Designing a nanobody against a bacterial SUI1 domain-containing protein

The starting design is a nanobody that lays its CDR3 loop across a helical surface of the target, a bacterial SUI1 domain-containing protein, with CDR1, CDR2 and the framework touching alongside. All structures and outcomes here are computed, with each effect judged by a prediction model's score for the interface and none confirmed by experiment.

Target sequence: MSKNKKNRDGVVFSTNPDFEYDYQQDETIATLPPQQQDLRVQLDKKARGGKKVTLITGFVGQDEDLQTLGKTLKNKCGVGGSAKDNEIMIQGDFRDKVMQVLLDLGYKAKKAGG

Starting binder sequence: QVQLQESGGGLVQPGGSLRLSCAASGFTSEKYIDSWVRQAPGEGREWVSSIRRDSGNTYYADSVKGRFTIARDNVKNTLYLLMDSLKSDDTAVYYCARYEYTPDGITVSWGQGTQVTVSS

Here is the predicted structure of the unmutated complex.
Amino acid sequence: MSKNKKNRDGVVFSTNPDFEYDYQQDETIATLPPQQQDLRVQLDKKARGGKKVTLITGFVGQDEDLQTLGKTLKNKCGVGGSAKDNEIMIQGDFRDKVMQVLLDLGYKAKKAGG
Amino acid sequence: QVQLQESGGGLVQPGGSLRLSCAASGFTSEKYIDSWVRQAPGEGREWVSSIRRDSGNTYYADSVKGRFTIARDNVKNTLYLLMDSLKSDDTAVYYCARYEYTPDGITVSWGQGTQVTVSS
């Protein structure tokens, strides 16, 4: 009943060798430190009915950590946005401000197309 | 708020070894990455190495791979940088930094730095 608490994910129903881990479908993907990320910052204006958004791509890590970075960027830019699927969207053209914040936090980042 | 204090810097000959420590105290989140960052005279800050608290995964700049080792003692809440095969280019002030993932965003805390000088 509750004997199986240390194998906490869906791994239990899987292929059942004593431990099947050759694909990391574990709950935990390691978020890379800022200096090992390779972020791209670009303007996306056509997909939003002409509204400009600043798009940050290339994040490697857990969704929770992406959301925390997204919150930092939204707060620093003073606008709305979202973070999911390894991407962050910031409303408006804040490419320069986003670059400044990312570099100050130690991220490797560059503007896309430049 | 975490407070970080580096120690262990000093004067060492080329080819020598040194161990830096960074003692952490105060409140900290459960999720963080600890880093060593150095700044040579007249230069910007250069990332050296990082370690994740939860996984223990370690990361190194290419310039220090094979020579430096980052380690963490979670009981003492102390970060280490073991530096071997030191060169004059390693001369810098070495800072520890903690990148905390908090409900309000990413917070970075810095120590005051410890001087490492590689020279005769």

Numbering runs sequentially along each chain and follows no antibody scheme. In the binder's CDR3, Y99 lies against target P34, Y101 against target D65 and T68, and I106 against target T68 and L69. Binder W47, S50 and Y59 cover the target's stretch from L32 to Q36, while binder K31 forms a salt bridge with target D65. Each mutant is compared with its parent, the best design up to that point.

What happens with Y to M at position 99 and Y to K at position 101, both in CDR3? The mutant is far inferior by the score. In the parent, Y99 touches target P34 and hydrogen bonds to target Q35 and the L105 backbone, while Y101 covers target D65 and T68. With flexible chains replacing both rings, the binder cannot be placed reliably. Lost ring packing is a plausible cause, though neither substitution can be singled out.

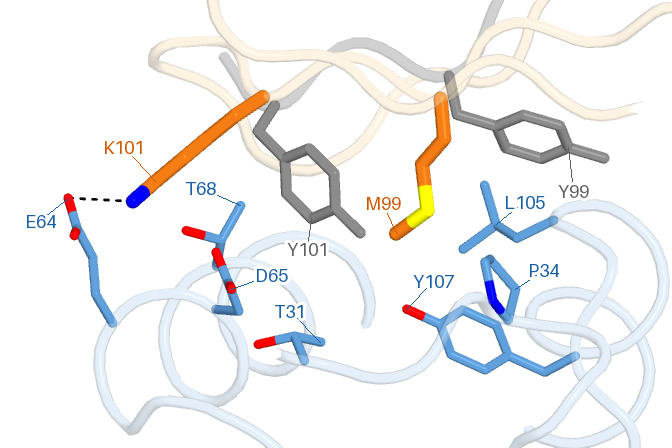
Y to M at position 99 and Y to K at position 101, with old side chains gray, new ones orange, and target residues including P34, D65 and T68 blue. These views use one predicted model apiece and draw its polar contacts as dashes; the text counts only contacts that most of the models share.

How does Y to F at position 101 fare alone? It is predicted to be harmful. Phenylalanine keeps the ring that lay against target D65 and T68, yet no dependable pose emerges. This suggests that the tyrosine hydroxyl matters in this parent, although the contacts do not show why.

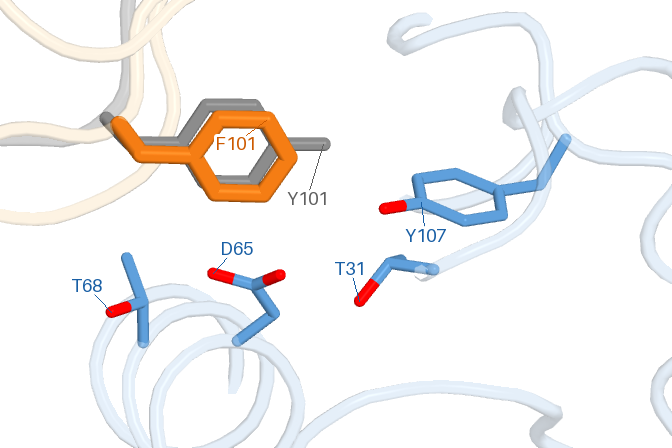
Y to F at position 101, beside target T31, D65, T68 and Y107.

What does P to N at position 103, in CDR3, do? It is predicted to be harmless, scoring about level with the parent, and is not kept. Both residues hydrogen bond to target K71 through their own backbone, which probably explains why the side chain makes so little difference.

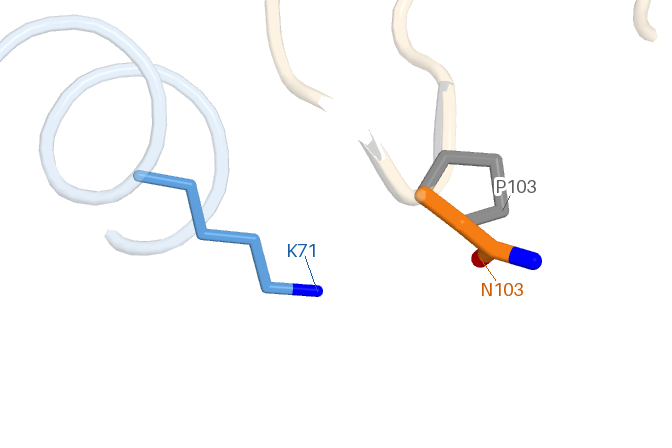
P to N at position 103 near target K71, with the old binder laid onto the new pose.

What follows from Y to I at position 59 in CDR2, with I to D at position 106 in CDR3? The mutant is predicted to bind much more weakly, and its placement is uncertain. Binder Y59 had rested on target L32, P33 and Q36, and I106 on target T68 and L69. Removing a broad ring could be costly, as could pressing a charge against a leucine.

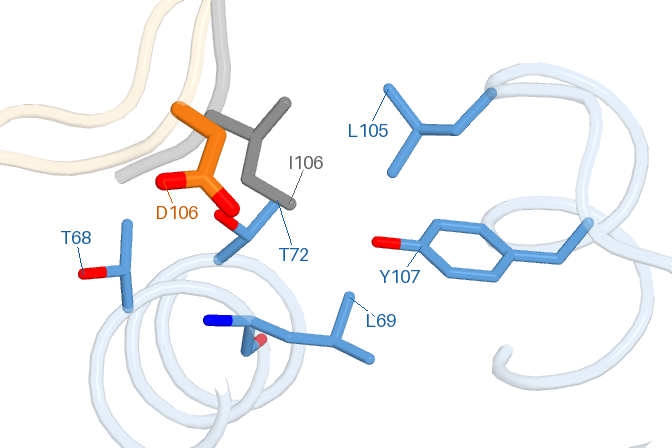
I to D at position 106, laid onto the parent's pose among target T68, L69, T72, L105 and Y107.

How about Y to R at position 101 with P to D at position 103? By the score, this pair is far inferior. No trustworthy pose remains to show the former contacts with target D65, T68 and K71. Arginine might seem a natural partner for target D65, but any attraction apparently fails to offset the lost ring, the added aspartate, or both.

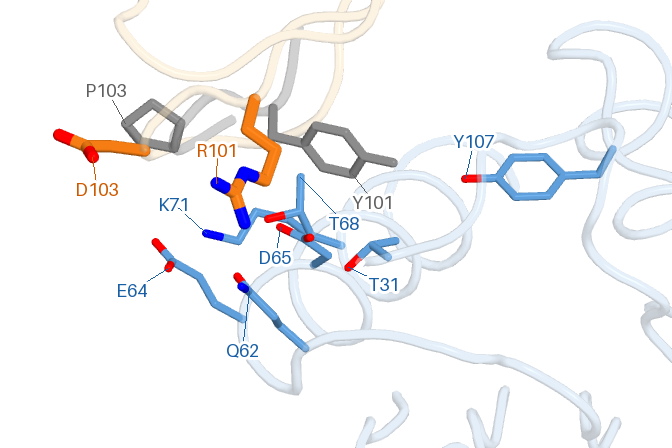
Y to R at position 101 and P to D at position 103, laid onto the parent's pose near target E64, D65, T68 and K71.

What is the effect of Y to H at position 99? It is predicted to be helpful, and this mutant becomes the parent. Histidine preserves the contact with target P34 and the hydrogen bond to the target's L105 backbone, while giving up the bond to target Q35. A smaller polar ring may fit this spot more comfortably, though the contacts alone do not explain the gain.

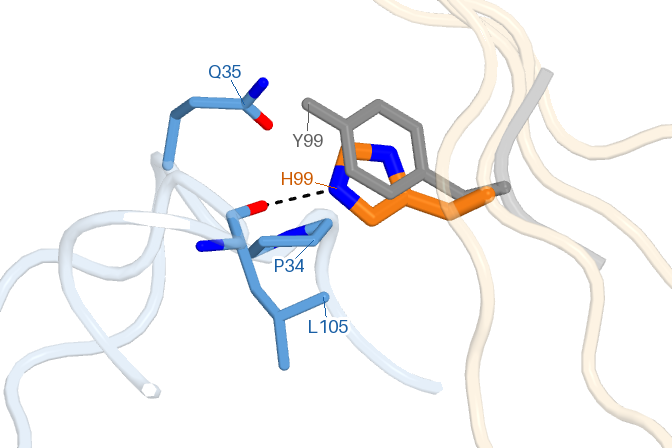
Y to H at position 99, with target P34, Q35 and L105.

Where does S to K at position 35 in CDR1, with Y to K at position 101, leave the design? It is far inferior to the parent by the score. Binder S35 only grazed target Q35, whereas Y101 lay against target D65 and T68, and the mutant has no reliable pose. The lost ring is again a suspect, but a long lysine at position 35 may add trouble of its own.

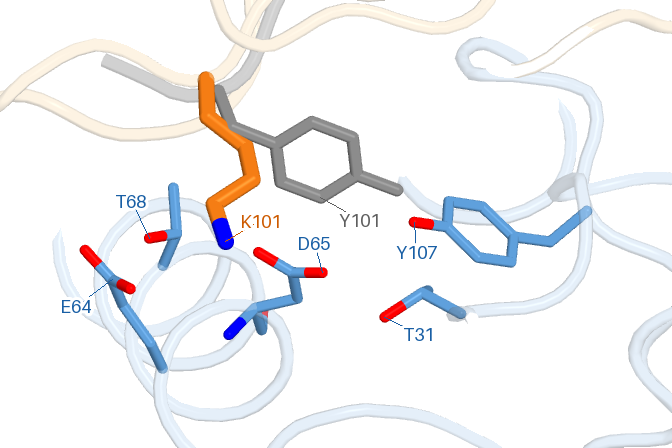
Y to K at position 101, laid onto the parent's pose near target E64, D65 and T68.

What comes of K to Y at position 31, in CDR1? The mutant is predicted to bind more weakly. In this parent, K31 forms salt bridges with target E64 and D65 and a hydrogen bond with target Q62. Tyrosine touches and hydrogen bonds to D65 but loses the other partners, suggesting that this acidic patch prefers a positive charge.

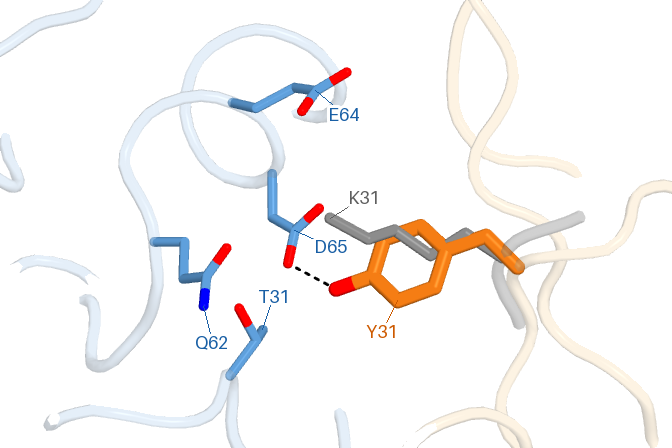
K to Y at position 31, facing target Q62, E64 and D65.

And K to R at position 31, combined with Y to F at position 101? Together they are predicted to be harmless, with no real gain, so the parent stays. Arginine retains the links to target Q62, E64 and D65, and phenylalanine still covers target D65 and T68. The pose shifts, bringing binder I106 against target L105 and Y107 but breaking hydrogen bonds from binder R52 to the target's T31 backbone and from the binder's P103 backbone to target K71. The cost of phenylalanine thus seems to depend on the surrounding sequence.

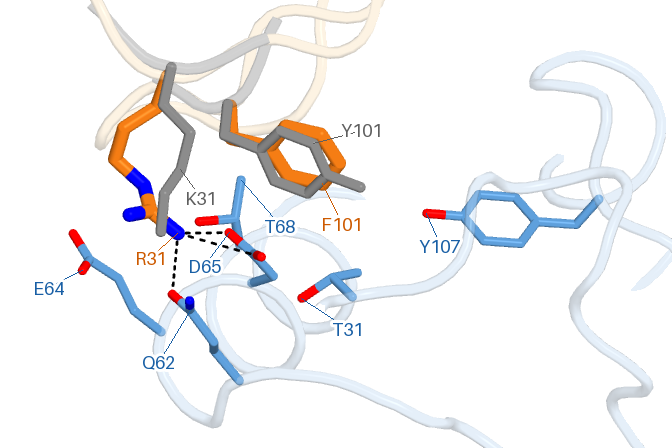
K to R at position 31 and Y to F at position 101, with target Q62, E64, D65 and T68.

What results from H to Y at position 99 with D to A at position 104, also in CDR3? The combination is predicted to be very harmful. Tyrosine keeps histidine's contacts, regains the hydrogen bond to target Q35 and leans on target L105. Binder D104 scarcely reached target K71 and N75, whereas alanine bonds to N75 through its backbone. These added contacts do not explain the decline. Undoing the earlier histidine substitution probably contributes, but alanine's share is unknown.

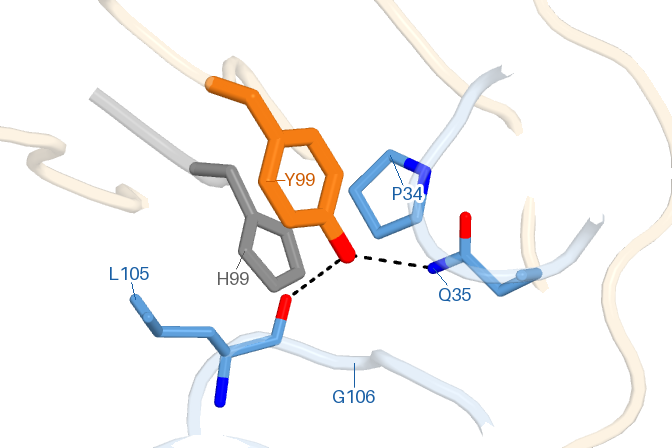
H to Y at position 99, beside target P34, Q35, L105 and G106.

How does the binder respond to Y to I at position 59 with Y to K at position 101? Much weaker binding is predicted. The parent's rings rested on separate patches, Y59 on target L32 and P33 and Y101 on target D65 and T68. Without them the binder finds no convincing position, and either loss could be responsible.

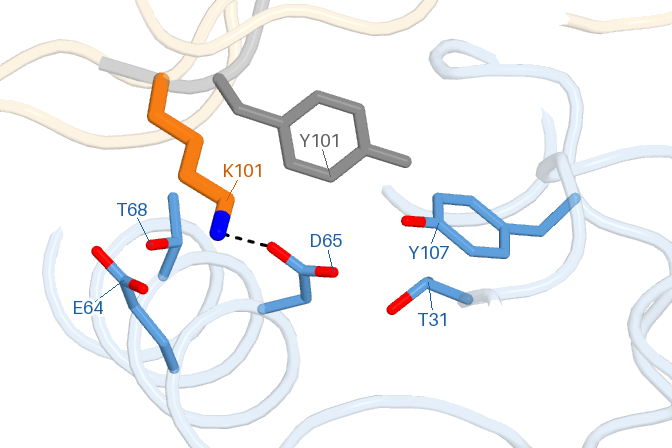
Y to K at position 101, near target T31, E64, D65 and T68.

What about Y to E at position 59 with I to N at position 106? This mutant is far inferior by the score, and its pose is unresolved. Glutamate replaces the ring on target L32 and P33, and asparagine replaces the hydrocarbon on target T68 and L69. Both patches offer nonpolar surface, which would likely repay these polar groups poorly for shedding water.

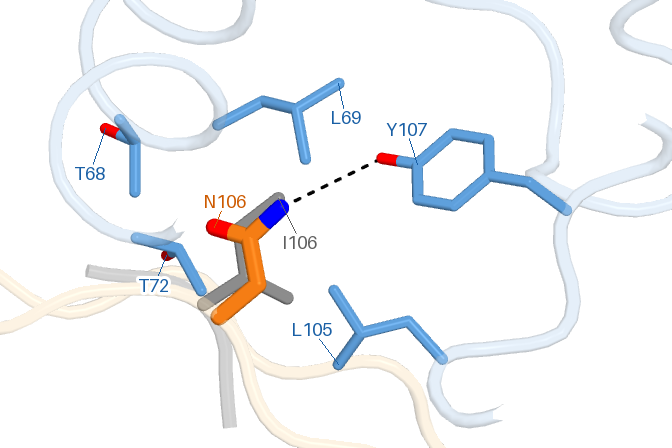
I to N at position 106, among target T68, L69, T72, L105 and Y107.

What does Y to K at position 101 do by itself? It is predicted to be very harmful. The ring on target D65 and T68 is gone, and no credible pose is found. This substitution alone could therefore account for the earlier declines of mutants carrying it, though that does not clear their other substitutions. Nearby acids are apparently not enough to make lysine suitable.

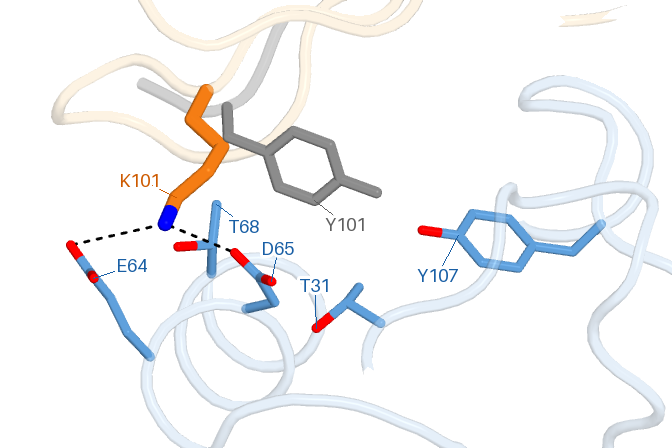
Y to K at position 101, with target E64, D65, T68 and Y107.

How do K to Q at position 31 and H to L at position 99 perform together? The mutant is predicted to bind far more weakly. Glutamine merely brushes target E64 and D65, without the salt bridges or the bond to target Q62. Leucine still meets target P34, but its side chain cannot hydrogen bond to the target's L105 backbone. Binder R52 also loses its bond to the target's T31 backbone. These polar losses probably matter, though their shares cannot be separated.

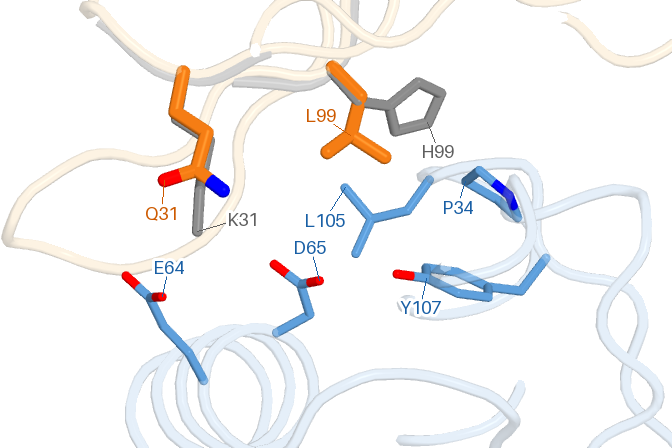
K to Q at position 31 and H to L at position 99 near target P34, E64, D65 and L105, with the old binder laid onto the new pose.

What is the outcome of I to T at position 106? The score rates it far inferior. The binder's backbone bond to target T72 survives, and threonine adds a hydrogen bond to the target's L69 backbone, but the packing against target T68 and L69 disappears. Nonpolar bulk appears to be worth more here than an extra hydrogen bond.

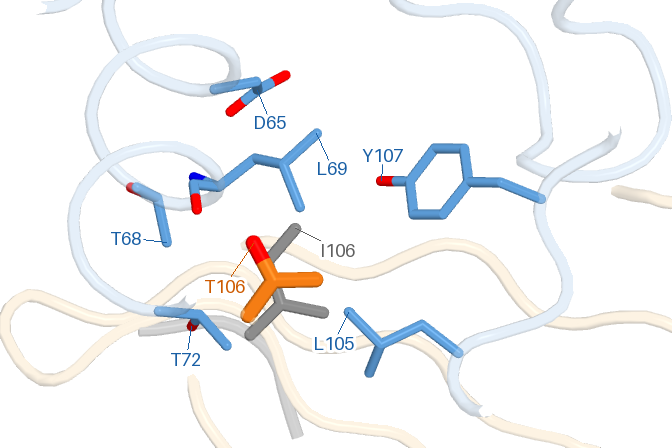
I to T at position 106, beside target T68, L69 and T72.

What happens with D to N at position 104 and V to L at position 108, both in CDR3? The mutant is far superior by the score and becomes the parent. Where aspartate hardly met the target, asparagine makes a backbone hydrogen bond to target N75. Leucine, like valine, rests against target L105. The pose shifts, and binder K31 and R52 lose their hydrogen bonds to target Q62 and the T31 backbone, respectively. Removing a charge or extending a nonpolar side chain may improve the fit, but neither is tested alone. The N75 bond is no guarantee, since the alanine mutant also made it.

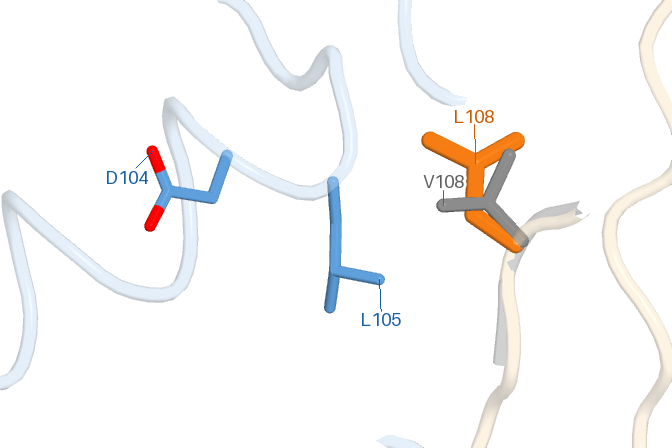
V to L at position 108 near target D104 and L105, with the old binder laid onto the new pose.

How does N to R at position 57 in CDR2 fare with Y to F at position 101? The pair is predicted to be harmful. Either residue at position 57 only skims target A30, and phenylalanine keeps the contact with target D65 and T68. The pose moves, restoring binder R52's bond to the target's T31 backbone but breaking binder N104's bond to target N75. The missing hydroxyl may contribute, although arginine cannot be excluded.

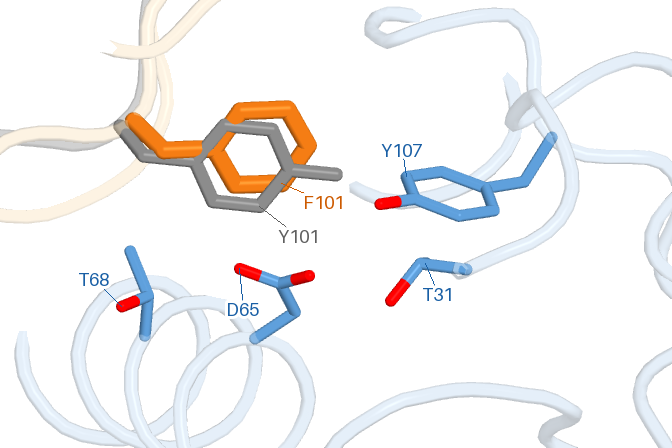
Y to F at position 101, near target T31, D65, T68 and Y107.

The best design overall carries Y to H at position 99, D to N at position 104 and V to L at position 108. It is predicted to bind much more tightly than the starting design, and its interface is modelled with confidence.

Final binder sequence: QVQLQESGGGLVQPGGSLRLSCAASGFTSEKYIDSWVRQAPGEGREWVSSIRRDSGNTYYADSVKGRFTIARDNVKNTLYLLMDSLKSDDTAVYYCARHEYTPNGITLSWGQGTQVTVSS

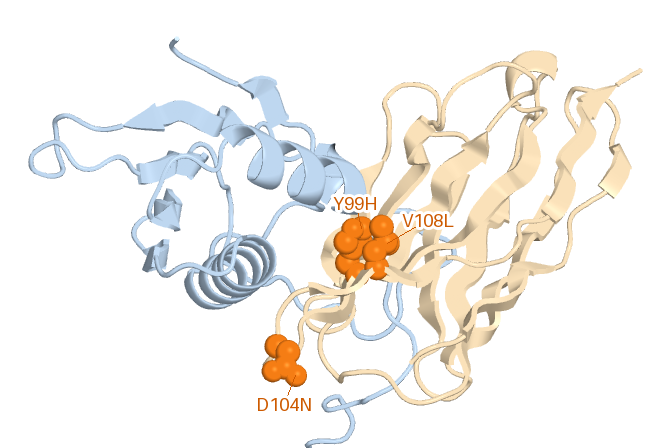
The whole final complex, with the target pale blue, the binder pale orange and side chains that differ from the start as orange spheres.

Against this target, the predictions favor an interface built around CDR3. Position 101 does best with tyrosine against target D65 and T68, with phenylalanine an unreliable substitute. Position 106 favors a nonpolar side chain such as isoleucine against target T68 and L69. Position 99 favors histidine, which both touches target P34 and bonds to the target's L105 backbone. Binder N104 and L108 are favored as a pair, meeting target N75 and L105.

Outside CDR3, the predictions favor a positive charge at position 31, facing target E64 and D65. They also support keeping Y59 over target L32 and P33, although it is only ever replaced alongside another substitution. They disfavor lysine at position 101, small polar residues at position 106 and loss of the charge at position 31, and they give no reason to trade established packing for an extra hydrogen bond.